# Side-chain swaps in a nanobody against an archaeal OB domain-containing protein

The target, an OB domain-containing protein from Archaea: MTLTRQTAKKCMIKDILEGRYVRREGWEPNYLETNYGKISRVNLMGLIIGADEYSLTLDDGSGQISLRSFEETTILKGKLVGDIVLVIGRPRLFNEQRFIVPEIIKKIVNPKWIKYRKLELTRAKITIKPNNEEQSISEVKTESNITDALIKKITELDKGNGTIIEELFKYFEESKANRTINQLIEQGEIFEIKPGIVKVI

The starting nanobody: EVQLVESGGGLVQPGGSLRLSCAASGRTSSIDAMGWFRQAPGQEREFVALIRRMEGSTDYSDSAKGRFTISRDNAKNTVYLQMNSLKPEDTGVYFCAANEWSNPDKLYWGQGTQVTVSS

Modelled complex:
Amino acid sequence: MTLTRQTAKKCMIKDILEGRYVRREGWEPNYLETNYGKISRVNLMGLIIGADEYSLTLDDGSGQISLRSFEETTILKGKLVGDIVLVIGRPRLFNEQRFIVPEIIKKIVNPKWIKYRKLELTRAKITIKPNNEEQSISEVKTESNITDALIKKITELDKGNGTIIEELFKYFEESKANRTINQLIEQGEIFEIKPGIVKVI
Amino acid sequence: EVQLVESGGGLVQPGGSLRLSCAASGRTSSIDAMGWFRQAPGQEREFVALIRRMEGSTDYSDSAKGRFTISRDNAKNTVYLQMNSLKPEDTGVYFCAANEWSNPDKLYWGQGTQVTVSS
Repeated sequence: MTLTRQTAKKCMIKDILEGRYVRREGWEPNYLETNYGKISRVNLMGLIIGADEYSLTLDDGSGQISLRSFEETTILKGKLVGDIVLVIGRPRLFNEQRFIVPEIIKKIVNPKWIKYRKLELTRAKITIKPNNEEQSISEVKTESNITDALIKKITELDKGNGTIIEELFKYFEESKANRTINQLIEQGEIFEIKPGIVKVI
Repeated sequence: EVQLVESGGGLVQPGGSLRLSCAASGRTSSIDAMGWFRQAPGQEREFVALIRRMEGSTDYSDSAKGRFTISRDNAKNTVYLQMNSLKPEDTGVYFCAANEWSNPDKLYWGQGTQVTVSS
């Protein structure tokens, strides 16, 4: 039996800290009730400001939260104080402490993605603000046809173990596909789960 | 990987008791919850009980409340289902299940143990 999986929601640490933690009965995933809706998986971007054997402390300017691993700390390996990272994980509550159990931690080396994330979060907050029914429509961003088509094809070809990048060259010009794949990985829209194999998150 | 092995099933008369065990092996430190489902012939697998390993909190189905008790021994990576006041409708294959903190949507399953309640 496979439980329904939520797509990771881009949000701020403040949203996680202020959300109401709701425990579901049985095997259903727990969630946070926030202004952005119900969130059981998060997509965060922030600075590592602390590290110890089994945890990292992440700060995104809105708050601080612990990333805790219950595995052999492999996911935390190589992450240092001062690194800017993208984190996919699940918010949890234990002994009145809130933390994230990370699924993915990826170092961000290009600072333009930090600015892009701030813009994305600003647009999401505008759509939620009360008492302003005239909030502007989302600004139209000219998207590359290859970007949307590539994400769609990756999803179509993924049989559960990811999509082989070389298979995408049957559908897209190789040099453009490689550049777009690299940008999507940097943005955190897809992940290289093995060398040469990518997956939409 | 997480592997689960059930034991303790058998044949029992109505009103009797059984104690099921499920031992976990492999990457057991990553387990969030362990518990039990059951499946009668021709029916869907249904939730029975679970226990969260760190908190010790439990959930039961309506049919299990008051009769079944789930418990844990974290040192042995084992959970137990004490089943009392058994009824013929409790007959079925009982499967141990577990999930992990980082990926709770994926359930690991044991092979199942048969419980038969009949006179």

Every complex and binding outcome described here came from structure prediction, with nothing measured experimentally.

The site centered on target Trp27, a loop residue surrounded by binder Ala33, Phe37, Phe47, Leu50, Ala97, Asn99 and Leu107. Target Arg23, Arg90 and Arg92 formed salt bridges with binder Glu55, Asp105 and Asp32, respectively, while target Phe70 and Phe94 offered nonpolar surface. Each round began from the best design so far, the incumbent.

## Round 1: S30Y and D105E

S30Y and D105E gave a far looser predicted binder than the starting design, which stayed. In CDR1, Ser30 had touched target Glu71; in CDR3, Asp105 had met target Arg5 and Arg90. The variant could not be placed reliably, so neither swap could be singled out.

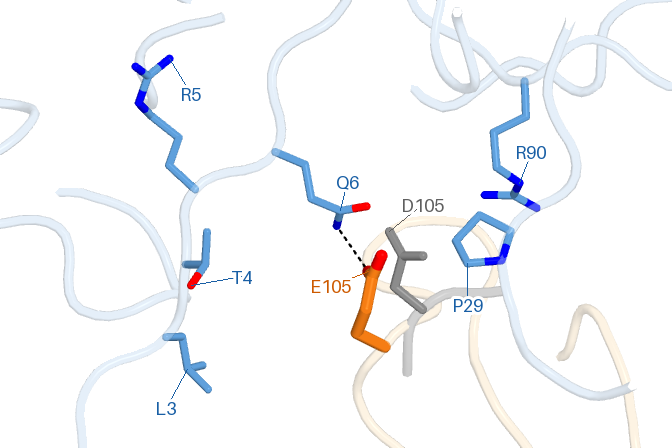
D105E near target Arg5 and Arg90, with the old side chain gray, the new one orange and target residues blue. Here and below, any dashes link polar atoms that lie close in one sampled model; the discussion ignores those that don't recur across predictions.

## Round 2: L50F

For L50F, the computed verdict was strongly unfavorable. Leu50 in CDR2 had rested against target Gly26 and Trp27. No dependable pose emerged, but a rigid phenyl ring may have been too large for that space.

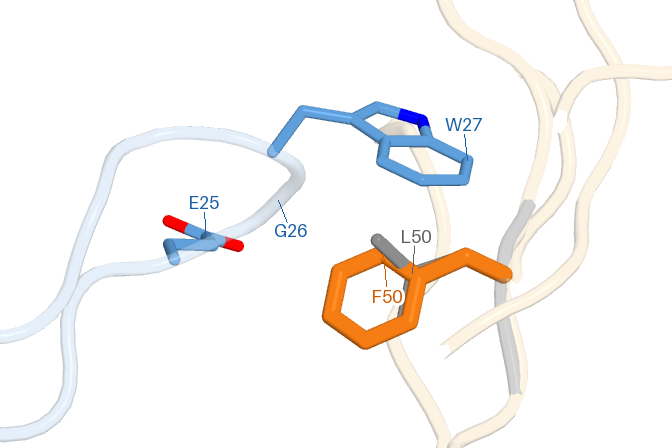
L50F laid onto the earlier pose, beside target Gly26 and Trp27.

## Round 3: S29L and D59N

The predicted effect of S29L with D59N was unfavorable. Binder Ser29 and Asp59 had hydrogen-bonded to the target backbone at Phe70 and Gly26, respectively. Leucine lacks a hydroxyl and asparagine is a weaker acceptor than aspartate, so either bond might have suffered, though the new pose was uncertain.

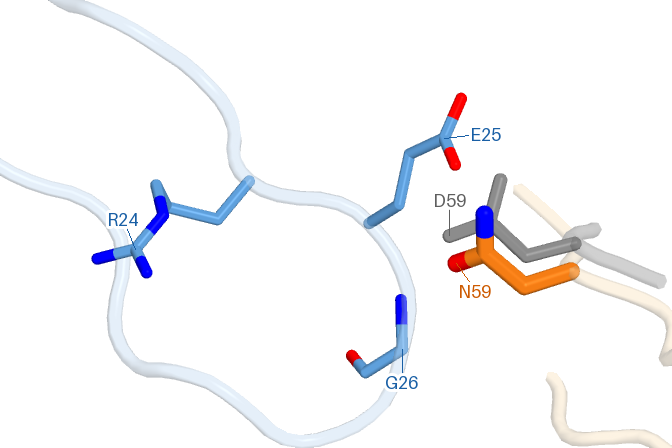
D59N beside target Arg24, Glu25 and Gly26.

## Round 4: D105E

D105E alone was expected to leave the nanobody better able to bind, and it became the incumbent. Glu105 kept the salt bridge to target Arg90 and the contact with Arg5, while also reaching target Leu3 and Pro29. Binder Ser102 gained a backbone hydrogen bond to target Arg90.

One extra methylene apparently extended the side chain's reach without sacrificing charge. This also pointed to S30Y as the likely liability in round 1.

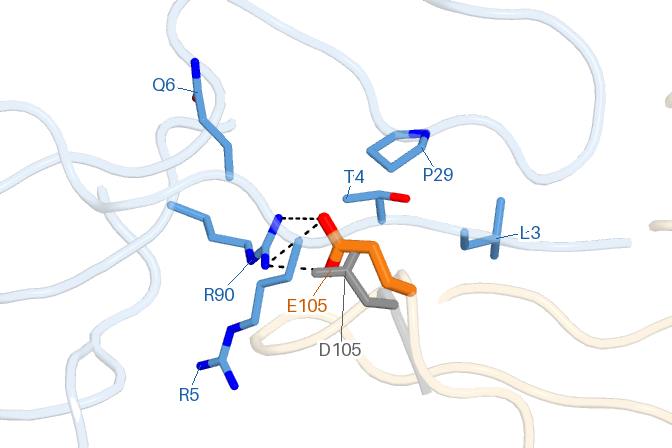
D105E among target Leu3, Arg5, Pro29 and Arg90.

## Round 5: S29I and S30R

Against the target, S29I with S30R was predicted to perform worse than the incumbent. Arg30 added a salt bridge to target Glu71, but Ile29 lost the hydrogen bond to target Phe70 and only grazed that loop. Binder Arg27 also lost its packing and salt bridge with Glu71.

The new ion pair thus seemed merely to replace an old one. Relief of a like-charge approach between binder Glu100 and target Glu71 evidently did not compensate.

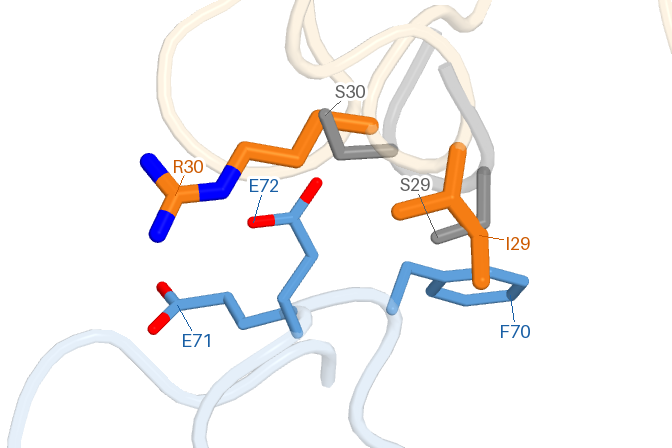
S29I and S30R beside target Phe70, Glu71 and Glu72.

## Round 6: D32S and A33S

The CDR1 swaps D32S and A33S produced a looser modelled binder. Ser33 still lay against target Trp27, but Ser32 gave up the salt bridge to target Arg92. Binder Arg27 and Trp101 also lost packing against target Glu71 and Phe99, respectively. The missing charge was a plausible cause, although it was not tested alone.

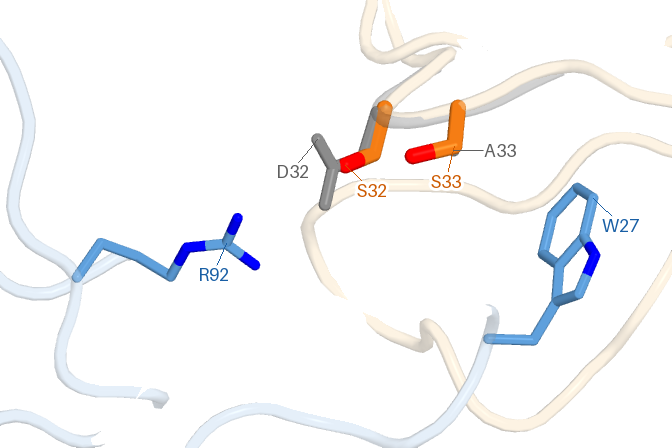
D32S and A33S with target Trp27 and Arg92.

## Round 7: R52W and P104Q

Looking at R52W with P104Q, the predicted verdict was heavily unfavorable. Binder Arg52 had hydrogen-bonded to the backbone of target Gly26, and Pro104 had leaned on target Arg90. Without a trustworthy pose, added bulk in CDR2 could not be separated from altered flexibility in CDR3.

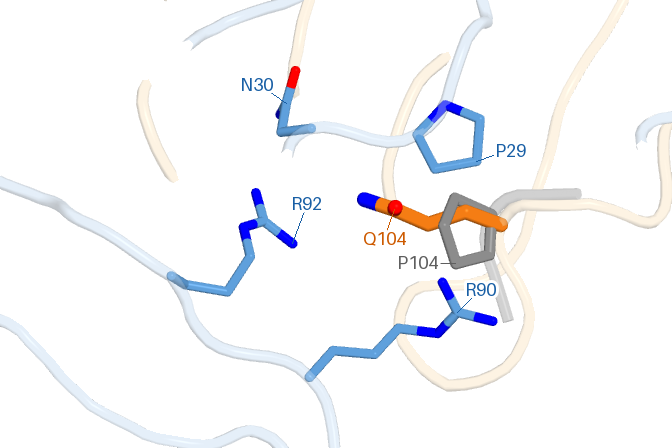
P104Q near target Pro29, Arg90 and Arg92.

## Round 8: L50F and S102T

L50F with S102T had a sharply unfavorable computed effect. Leu50 had contacted target Gly26 and Trp27, and the Ser102 backbone had bonded to target Arg90. The new contacts were unresolved, but L50F was the likelier culprit, having already fared badly alone.

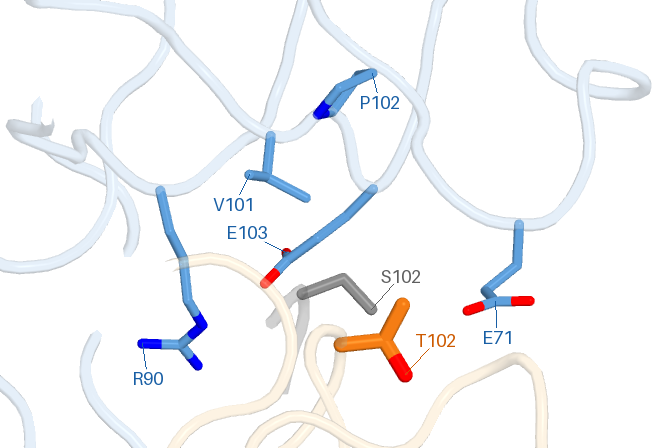
S102T near target Arg90, Val101 and Glu103.

## Round 9: W101L and P104V

W101L with P104V was expected to improve binding, and both swaps joined D105E in the incumbent. Leu101 kept tryptophan's contacts with target Phe70 and Val101 but surrendered those with Arg92 and Phe99. Val104 retained target Arg90 and added Pro29.

Elsewhere, binder Glu55 gained a salt bridge to target Arg92, binder Arg52 bonded to the backbone of target Arg24, and binder Asn103 met target Arg5. A smaller side chain and release from proline's constraint may together have let the interface settle.

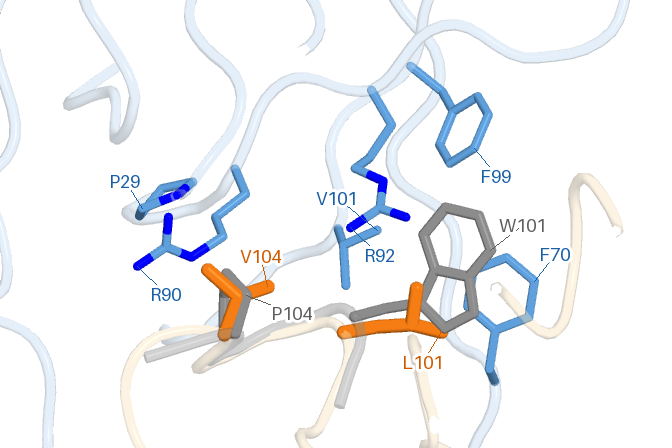
W101L and P104V among target Pro29, Phe70, Arg90 and Val101.

## Round 10: D32Y

The D32Y variant performed far worse than the incumbent in the prediction. Asp32 had paired with target Arg92, a salt bridge that neutral tyrosine cannot make. Although no reliable pose was found, the result agreed with round 6 in suggesting a need for negative charge here.

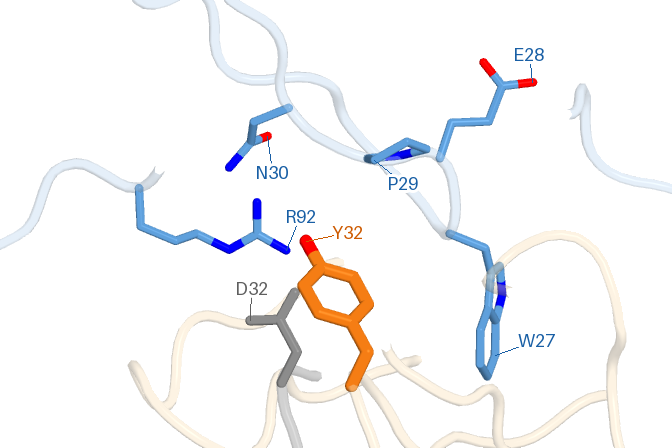
D32Y near target Trp27 and Arg92.

## Round 11: D59A and L107V

D59A with L107V yielded a much looser predicted binder. Asp59 had touched target Glu25 and hydrogen-bonded to Gly26, while Leu107 had flanked target Trp27. Both swaps shortened side chains holding the same target loop, possibly loosening that grip, but the resulting geometry remained uncertain.

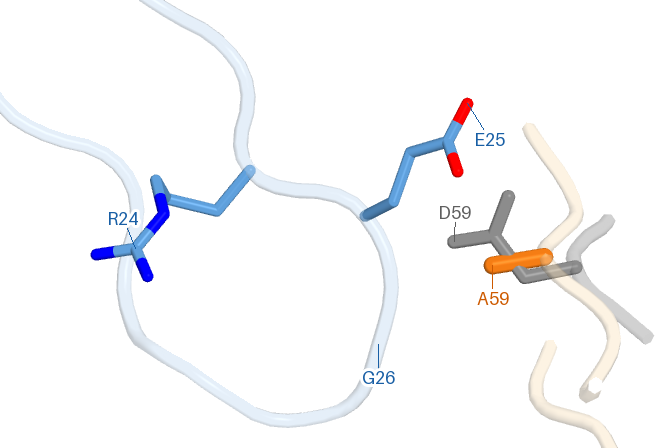
D59A beside target Arg24, Glu25 and Gly26.

## Round 12: A33M and L101R

For A33M with L101R, the modelled verdict was strongly unfavorable. Ala33 had sat against target Trp27, and Leu101 against target Phe70 and Val101. Methionine might have crowded the tryptophan, or arginine might have brought charge onto a nonpolar patch; no convincing pose distinguished these explanations.

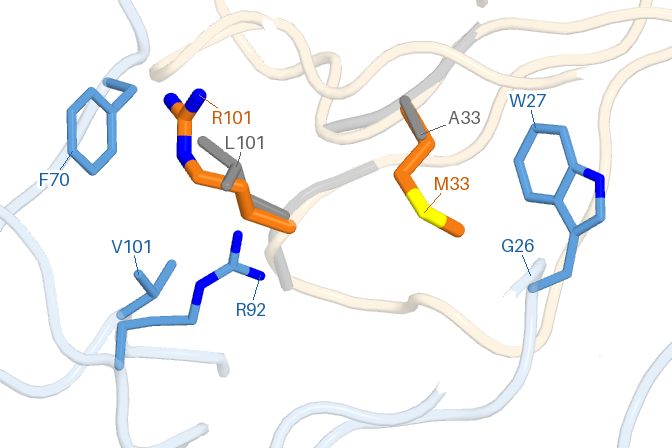
A33M and L101R laid onto the earlier pose, with target Trp27, Phe70 and Val101.

## Round 13: N99Y and E105L

The predicted effect of N99Y with E105L was severely unfavorable. Asn99 had bordered target Trp27, and Glu105 had formed salt bridges with target Arg5 and Arg90. The variant's placement was unclear, but leucine could not preserve those bridges, and tyrosine may have overfilled the space beside Trp27.

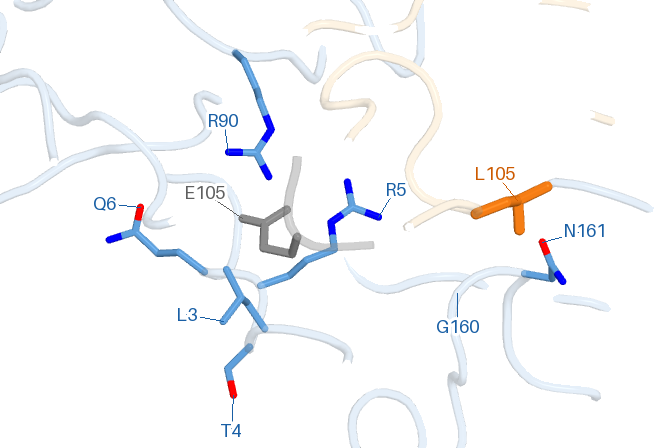
E105L laid onto the earlier pose, near target Leu3, Arg5 and Arg90.

## Round 14: S29A and N99G

S29A with N99G was expected to leave the nanobody far less able to bind. The swaps removed the hydroxyl that had bonded to target Phe70 and the side chain that had touched target Trp27. Glycine may also have made CDR3 floppier, though no firm pose was available to show it.

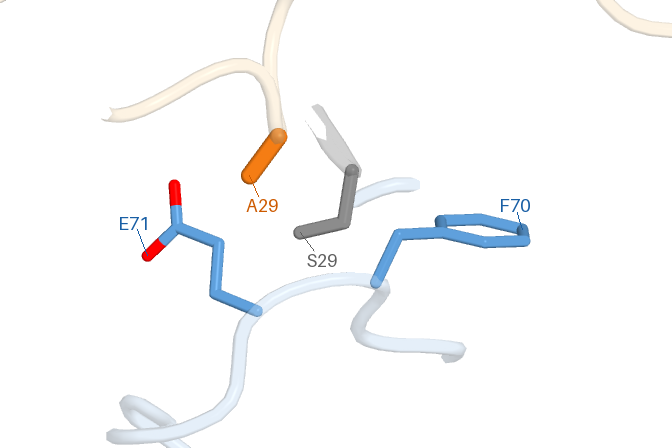
S29A laid onto the earlier pose, beside target Phe70 and Glu71.

## Round 15: E100T and S102T

E100T with S102T was predicted to outperform the incumbent, and both were carried forward. Ser102 had only brushed the target, whereas Thr102 packed against target Glu103 and made a backbone hydrogen bond to target Arg5. Binder position 100 had no stable contact before or after.

Threonine's extra methyl group at 102 offered the more visible explanation, but removing the charge at 100 could have helped indirectly.

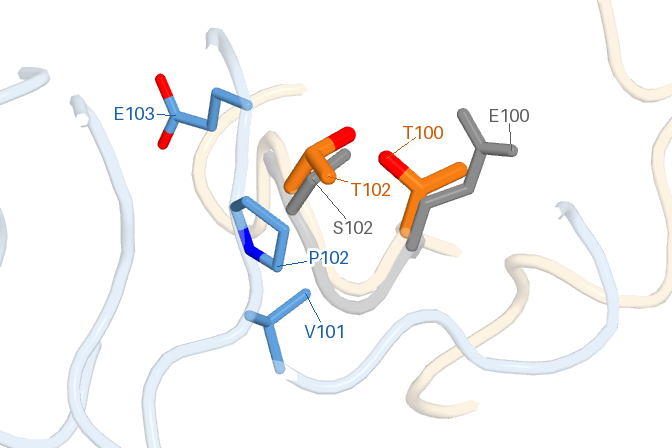
E100T and S102T with target Val101, Pro102 and Glu103.

## Round 16: N99F

N99F made a far looser computed binder than the incumbent. Asn99 had adjoined target Trp27, and its replacement gave no credible pose. Aromatic rings can stack, but only with room and suitable orientation, which this position may have lacked.

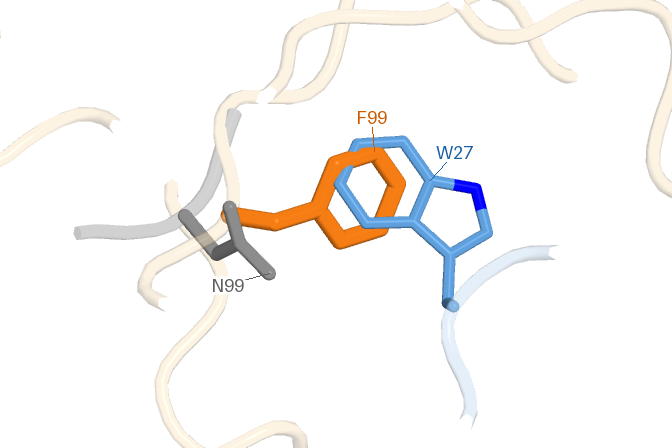
N99F laid onto the earlier pose, beside target Trp27.

## Round 17: E105Q

Looking at E105Q, the predicted verdict was strongly unfavorable. Gln105 hydrogen-bonded to the target backbone at Leu3 and Thr4 but lost the Arg90 salt bridge. Binder Thr102 and Asn103 lost their contacts with target Arg5, and binder Val104 left target Pro29. Because glutamine nearly matches glutamate in size, charge probably anchored this stretch of CDR3.

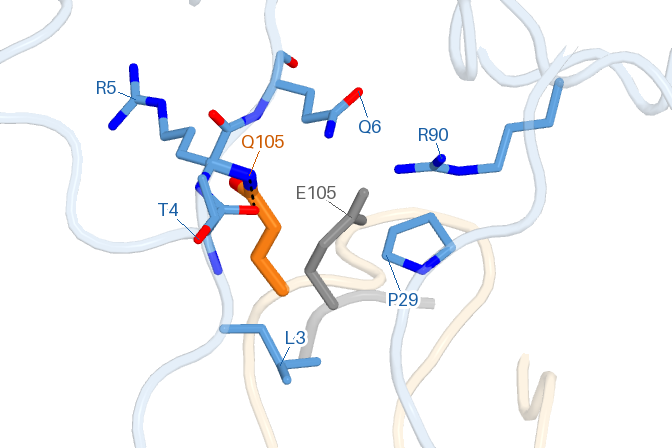
E105Q among target Leu3, Thr4, Arg5 and Arg90.

## The resulting design

The best design carried E100T, W101L, S102T, P104V and D105E: EVQLVESGGGLVQPGGSLRLSCAASGRTSSIDAMGWFRQAPGQEREFVALIRRMEGSTDYSDSAKGRFTISRDNAKNTVYLQMNSLKPEDTGVYFCAANTLTNVEKLYWGQGTQVTVSS

Its predicted binding was far better than the starting design's, with moderate confidence in the modelled interface.

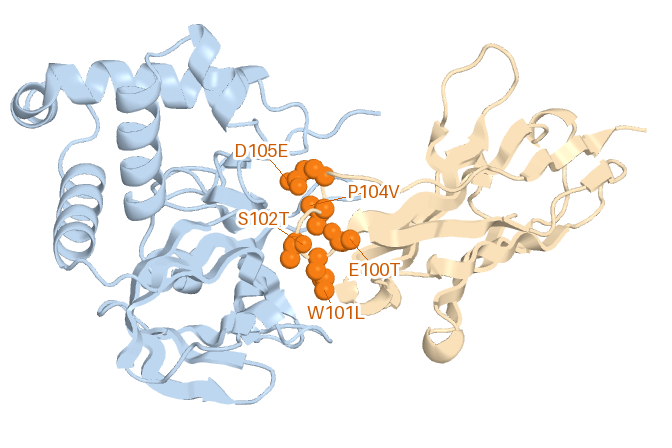
The final complex, with the target pale blue, the binder pale orange and changed side chains as orange spheres.

## What this target wants

The predictions favored a close fit around target Trp27, supplied by binder Ala33, Phe37, Phe47, Leu50, Ala97, Asn99 and Leu107, with binder Arg52 and Asp59 holding the neighboring backbone. They also favored acidic binder residues facing target arginines: Asp32 toward Arg92, Glu55 toward Arg23 and Arg92, and Glu105 toward Arg90. At 105, both length and charge appeared to matter.

Elsewhere in CDR3, modest side chains did well as pairs: Leu101 with Val104, and Thr100 with Thr102. The predictions argued against aromatic residues at binder positions 30, 32, 50 and 99, and against neutralizing 32 or 105. Variants replacing binder Ser29, Ala33 or Asp59 also fared worse, though always alongside another swap.